# Substitutions in a minibinder against gluconokinase

The target is gluconokinase from Agaricomycotina.

Target sequence: MLTISQGVSGTGKSTLGAALSKALRLPFIDGDDLHPQSNVDKMSRGDPLTDADRQPWLETIRRKAVSGVLSQLGDDHGSHPEPNTMSETEKTLDERSMVGHNGQPSLVWDEDQKPGIIIACSALKGRYRSVLRGETLSEAEGSKHSGKLPTWFVYMKGSREVLTNRMMKRQGHFMKAEMLDSQLKTLESPEDEEGVVTVLIEWSTEDQVREVVRGLGSST

Starting binder sequence: QKLTYEEAKSLYFYLTNEIERLQEKLKRGDFASEEERKEAQRLYEENRRKAAELFHGRLSNDAQ

Predicted structure:
């Protein structure tokens, strides 16, 4: 499962992403760390990225998510044979122990752990979210999971008033209303889309995590 | 301290939007005066410099 902490800057995407990583025991990646070098070079010069520049970056995020989930499946279940020989009984027991019915220490570890990854990305436009959902990719290799990796967005929603009040409380840090309005104007709200859990930015991180876990659990 | 990581991202987004706006205006040349054009060019250069500095200072992986 790919879970994307999503919203305008200043909503706490990385804070929630890290907290979800801890709560769900899943890896966390900041999507901004996955820019191709050509984008990094543009940003280092102060040159704005175009949507054409964003496309390969968003595709890389999706491929990273798919690859990460595949690695977790391969590592956990290892189709590698037991040393040299494996009887039908031992083979069956290995398959059952993968579900944790044998009371093994592996039961304490990961038998109930679902594969997944958490990525922070602003994903302000519906078009960007479509790329992240794999709706424009056909990269299934040895699996049908590419276009079928369940993908959720955690929309970190804040009213203009709440966001403005947070800015005013941060004396010594200046963020003009124009900067906030620019981001809010760019945002195409994902609330009505399938596979979205909405949390409020004014909630505690703990309450946000609780709501995400509830929302993800009710859909699975 | 100066800006948090999240504040730096917000400012960077704003600066890049302003850079795009100024770049398109400078390309079209829709100015009432040469003084207005010079001010737009100055702001464009300043905002690019600020965005680059912000990227190196807070947003690049090397800024850890």
């Amino acid at each position: 499962m790919l879970t994307i902490s999503q919203g305008v800057s200043g909503t706490g995407k990385s804070t929630l992403g890290a907290a979800l990583s801890k709560a769900l025991r899943l890896p966390f990646i900041d999507g901004d760390d996955l820019h191709p070098q050509s984008n990094v070079d543009k940003m280092s010069r102060g040159d704005p990225l175009t949507d054409a520049d964003r496309q390969p970056w968003l595709e890389t995020i999706r491929r990273k998510a798919v690859s990460g989930v595949l690695s977790q499946l391969g590592d956990d279940h290892g189709s590698h044979p037991e040393p040299n020989t494996m009887s039908e009984t031992e083979k069956t027991l290995d398959e059952r122990s993968m579900v944790g019915h044998n009371g093994q220490p592996s039961l304490v570890w990961d038998e109930d752990q679902k594969p997944g990854i958490i990525i922070a990305c602003s994903a302000l436009k519906g078009r960007y979210r479509s790329v992240l959902r794999g709706e424009t990719l056909s990269e299934a290799e040895g699996s049908k999971h590419s276009g079928k990796l369940p993908t959720w967005f955690v929309y970190m929603k804040g009213s203009r008033e709440v966001l403005t009040n947070r800015m005013m409380k941060r004396q010594g840090h200046f963020m003009k209303a124009e900067m906030l309005d620019s981001q809010l104007k760019t945002l195409e709200s994902p609330e009505d889309e399938e596979g979205v859990v909405t949390v409020l930015i004014e909630w505690s991180t703990e309450d946000q995590v609780r709501e995400v876990v509830r929302g993800l659990g009710s859909s699975t | 301290q100066k800006l948090t990581y999240e504040e730096a991202k917000s400012l960077y987004f704003y600066l890049t939007n302003e850079i795009e706006r100024l770049q398109e205006k400078l390309k079209r040349g829709d100015f009432a005066s040469e003084e207005e054009r010079k001010e737009a060019q100055r702001l464009y250069e300043e905002n690019r410099r600020k965005a680059a500095e912000l990227f190196h200072g807070r947003l690049s992986n090397d800024a850890q």

All structures and binding outcomes here come from computation, not measurement.

## H56R

Problem: H56, on the binder's second helix, only grazes target S44. How does arginine compare?

Solution: Computed binding goes up sharply, and this variant becomes the current lead. R56 rests against S44 and hydrogen-bonds to its backbone. Fuller contact with S44 probably helps, though the hydrogen bond need not be the cause.

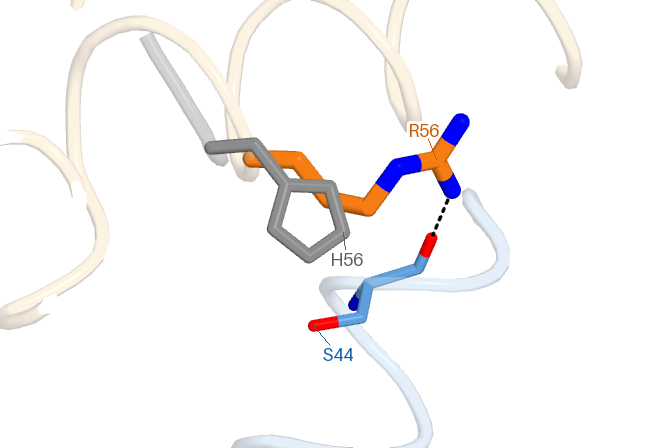
H56R beside target S44, with the old side chain in gray, the new one in orange and the target in blue. In every panel, a dashed line is a polar contact in that particular model; the description keeps to bonds found in a majority of the models.

## R48G

Problem: Binder R48, in helix 2, forms a salt bridge with target D47. What follows from substituting glycine?

Solution: The predicted loss is large. G48 merely brushes target R45 and G46, although binder E7 gains contact with target Q171. Losing the charge pair is the likely cause, and glycine may also loosen the helix.

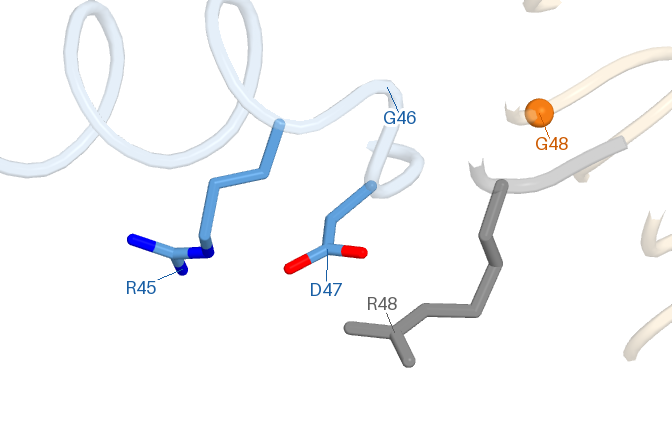
R48G with target R45, G46 and D47.

## L11K

Problem: On helix 1, binder L11 lies against target F174 and M179. How does lysine fare there?

Solution: The variant ranks about level with the current lead, so leucine stays. K11 keeps the M179 contact but not the one with F174. Its long hydrocarbon stem may partly stand in for leucine.

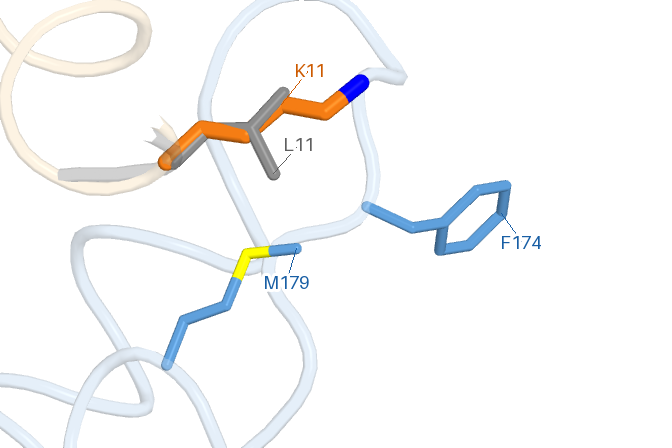
L11K with target F174 and M179.

## E6R

Problem: Binder E6, in helix 1, hydrogen-bonds to the backbone of target G10. What does arginine do here?

Solution: Predicted affinity falls steeply. R6 touches G10 without the hydrogen bond and brings its positive charge near target R166, while binder E7 loses its salt bridge to target R170. Repulsion and the lost polar contacts plausibly share the blame.

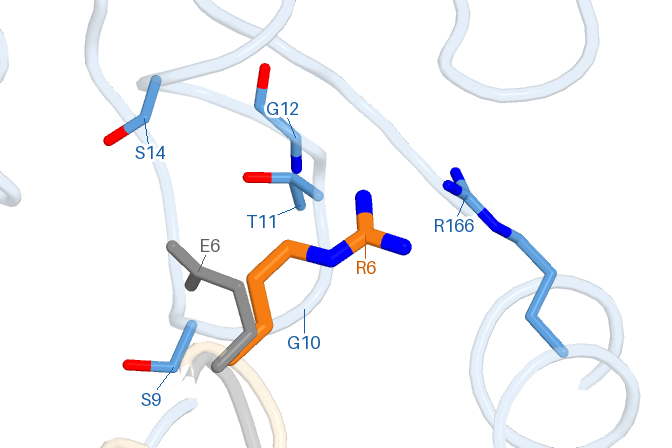
E6R among target residues including G10 and R166.

## F55I

Problem: The ring of binder F55, in helix 2, nestles against target V40, M43 and S44. What happens with isoleucine?

Solution: This variant ranks far worse than the current lead. It cannot be placed reliably on the target, so its contacts are unknown. A shorter, branched side chain may fail to cover the surface that the ring spans.

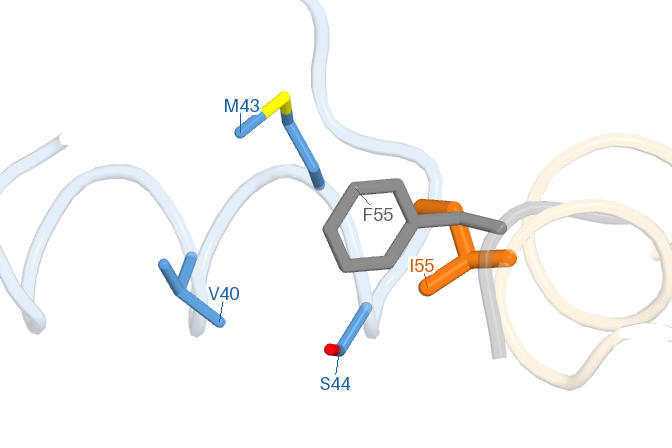
F55I, laid onto the earlier design's pose, with target V40, M43 and S44.

## A52D

Problem: Binder A52, in helix 2, sits against target R45. How does aspartate rank?

Solution: It is far inferior by the score, despite the prospect of pairing opposite charges. No dependable binding arrangement emerges to explain this. Perhaps a spot that suits a methyl group cannot accommodate a larger, charged side chain.

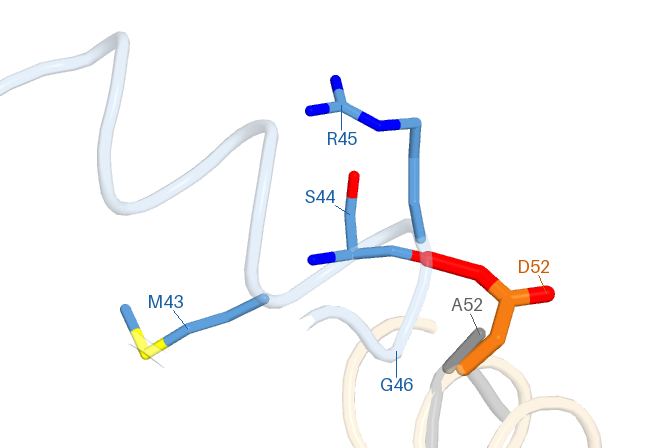
A52D with target M43, S44, R45 and G46.

## Q1H

Problem: Q1, in the binder's opening loop, makes marginal contact with target Q171. What is the effect of histidine?

Solution: Computed binding hardly moves, and glutamine is kept. H1 meets Q171 just as faintly, suggesting that this end residue contributes little.

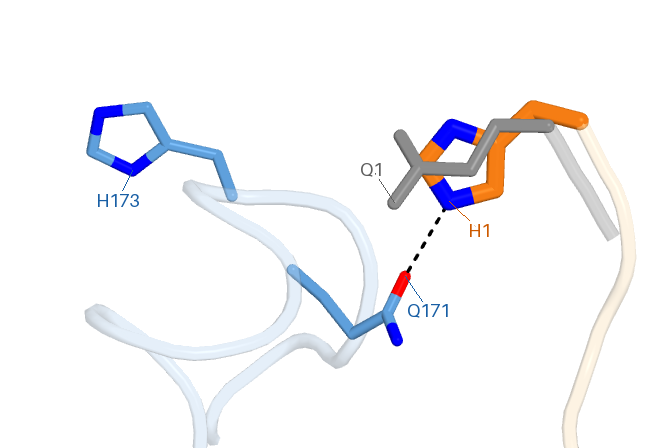
Q1H with target Q171 and H173.

## R56V

Problem: In the current lead, helix 2 residue R56 contacts target S44 and hydrogen-bonds to its backbone. How does valine compare?

Solution: Predicted affinity is essentially unchanged, and R56 remains. V56 still leans on S44, but its side chain cannot form a hydrogen bond. This suggests that close contact, more than the bond or the charge, explains arginine's advantage over histidine.

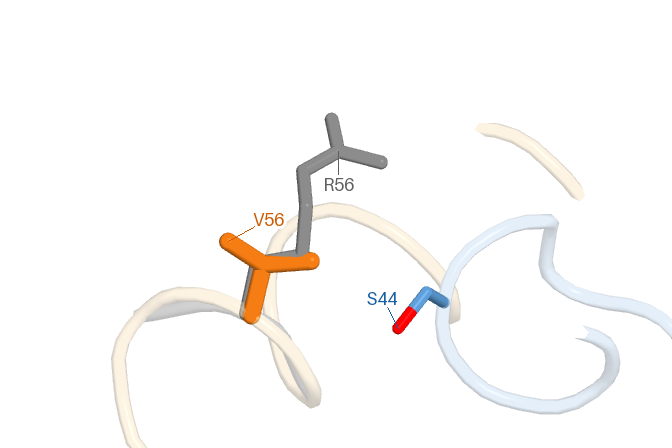
R56V with target S44.

## L3I

Problem: Binder L3, in the opening loop, rests on target F174. What comes of substituting its isomer, isoleucine?

Solution: There is no clear predicted gain or loss, so L3 stays. I3 has no consistent contact with the target, which implies that touching F174 from here matters little.

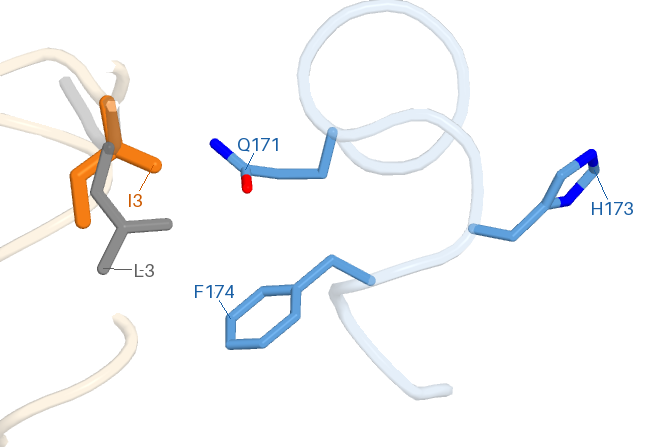
L3I with target Q171, H173 and F174.

## A51M

Problem: Binder A51, in helix 2, skims target M43 and G46. How does the longer methionine fare?

Solution: Computed binding goes down markedly, and the substitution is dropped. The modelled complex is too uncertain to show new contacts. One possibility is that the helix lies too near the target to leave room for methionine.

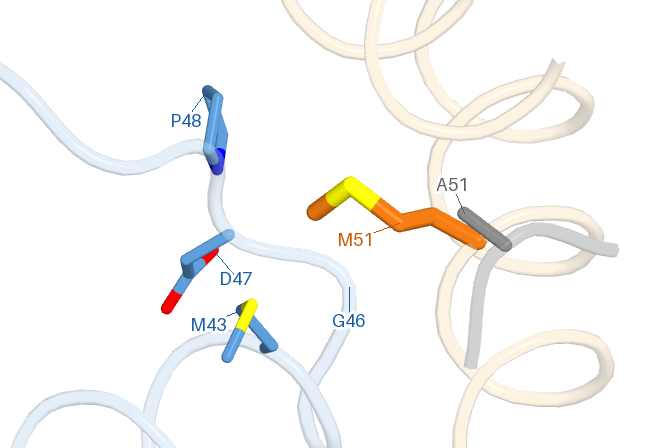
A51M with target M43, G46, D47 and P48.

## R48E

Problem: Binder R48 pairs with target D47 from helix 2. What happens when glutamate reverses its charge?

Solution: The variant ranks far worse. E48 finds no stable partner, the binder shifts, and contacts disappear between binder T16 and target P48 and between binder R56 and target S44. As with glycine, the missing salt bridge is the likely cause, perhaps compounded here by repulsion from D47.

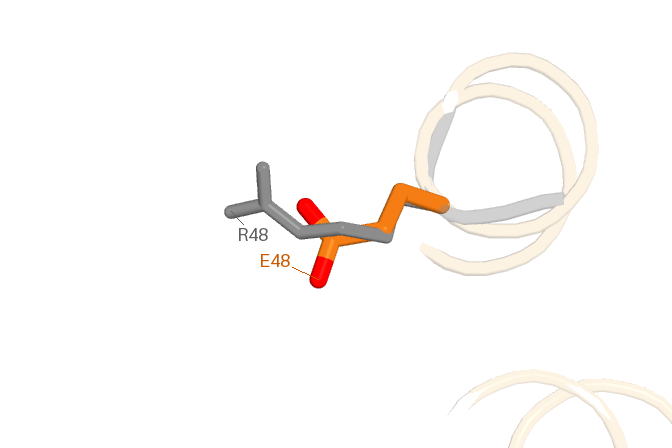
R48E, with the old binder laid onto the new pose and no target residue near enough to draw.

## N61K

Problem: N61, in the loop after the binder's second helix, lightly touches target D33. What does lysine do there?

Solution: Predicted affinity rises, and N61K joins H56R in the current lead. K61 settles against D33. Its longer reach and positive charge probably suit this acidic neighbor, although no salt bridge is modelled.

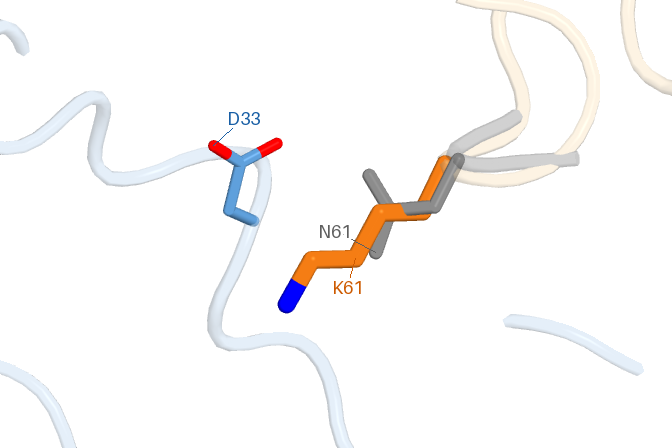
N61K with target D33.

## F13N

Problem: Binder F13, in helix 1, lies across target L124, S182, Q183 and T186. How does the small, polar asparagine compare?

Solution: The two rank about equally, and F13 is retained. The binder shifts, with N13 hydrogen-bonding to target S9. Binder S10 trades its hydrogen bond to target Q183 for one to the backbone of target G10. Binder Y14 leaves target E178 to touch S9 and bond to its backbone, while binder L11 loses target M179. The new contacts seem to offset those lost.

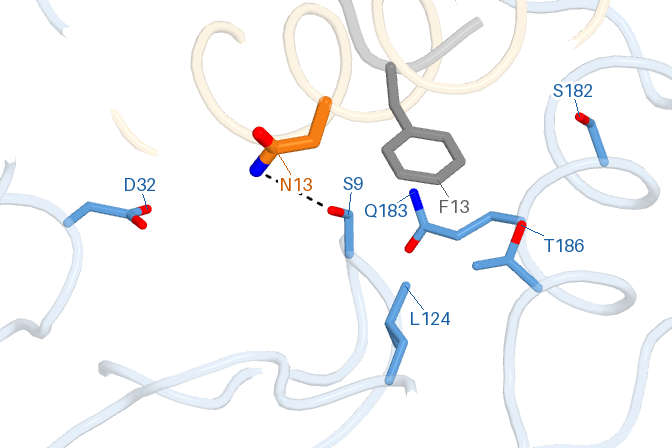
F13N with target S9, D32, L124, S182, Q183 and T186.

## F13Q

Problem: What if glutamine instead replaces binder F13, on that same patch of target L124, S182, Q183 and T186?

Solution: Computed binding again holds steady, leaving the current lead in place. Q13 touches target S9 and hydrogen-bonds to it and to target D32. As the binder shifts, its L11 moves from target M179 to F174 and M175, its Y14 leaves target E178 and bonds to the S9 backbone, and its S10 loses target Q183. Both amides appear to support an alternative fit.

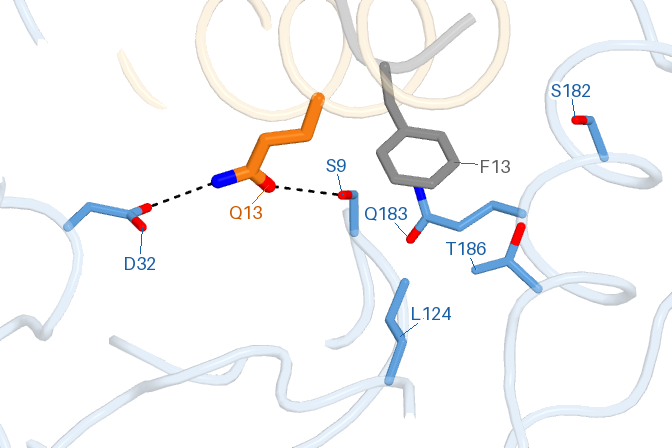
F13Q with target S9, D32, L124, S182, Q183 and T186.

## S10I

Problem: Binder S10, in helix 1, hydrogen-bonds to target Q183. What results from substituting isoleucine?

Solution: The result is a predicted gain, and the variant becomes the current lead. I10 fits against target S9, M175, M179 and L180, while binder Y14 loses contact with target E178. Covering this mostly nonpolar patch probably outweighs the lost hydrogen bond.

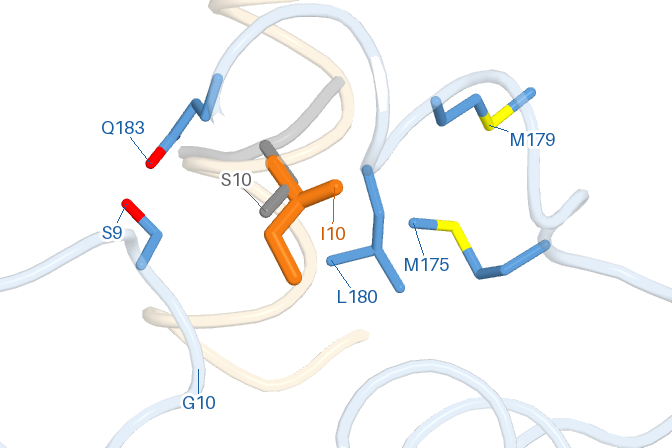
S10I with target S9, G10, M175, M179, L180 and Q183.

## S10I, H56R and N61K together

The best design overall carries these three substitutions and ranks far better than the start.

Final binder sequence: QKLTYEEAKILYFYLTNEIERLQEKLKRGDFASEEERKEAQRLYEENRRKAAELFRGRLSKDAQ

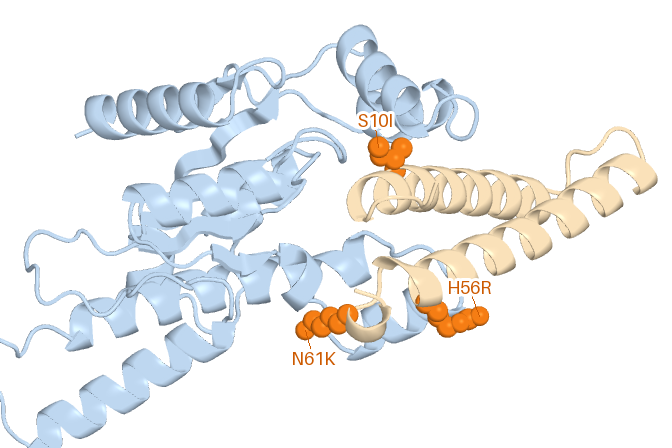
The final complex, with the target pale blue, the binder pale orange and side chains that differ from the start as orange spheres.

On binder helix 2, the predictions favor a positive side chain at position 48 facing target D47, phenylalanine at 55 against target V40, M43 and S44, and small residues at 51 and 52. Position 56 does best in close contact with target S44, which arginine and valine both provide. In the following loop, lysine is preferred at 61, beside target D33.

On binder helix 1, they favor glutamate at 6, bonded to the backbone of target G10, and a hydrophobic side chain at 10, against target M175, M179 and L180. Binder positions 1, 3 and 11 tolerate the substitutions tried, and 13 accepts an amide in place of its ring, with a shifted fit.

By these predictions, the changes to avoid in the binder are removing or reversing the charge at 48, putting arginine at 6 near target R166, trading the ring at 55 for isoleucine, and adding bulk at 51 or a carboxylate at 52.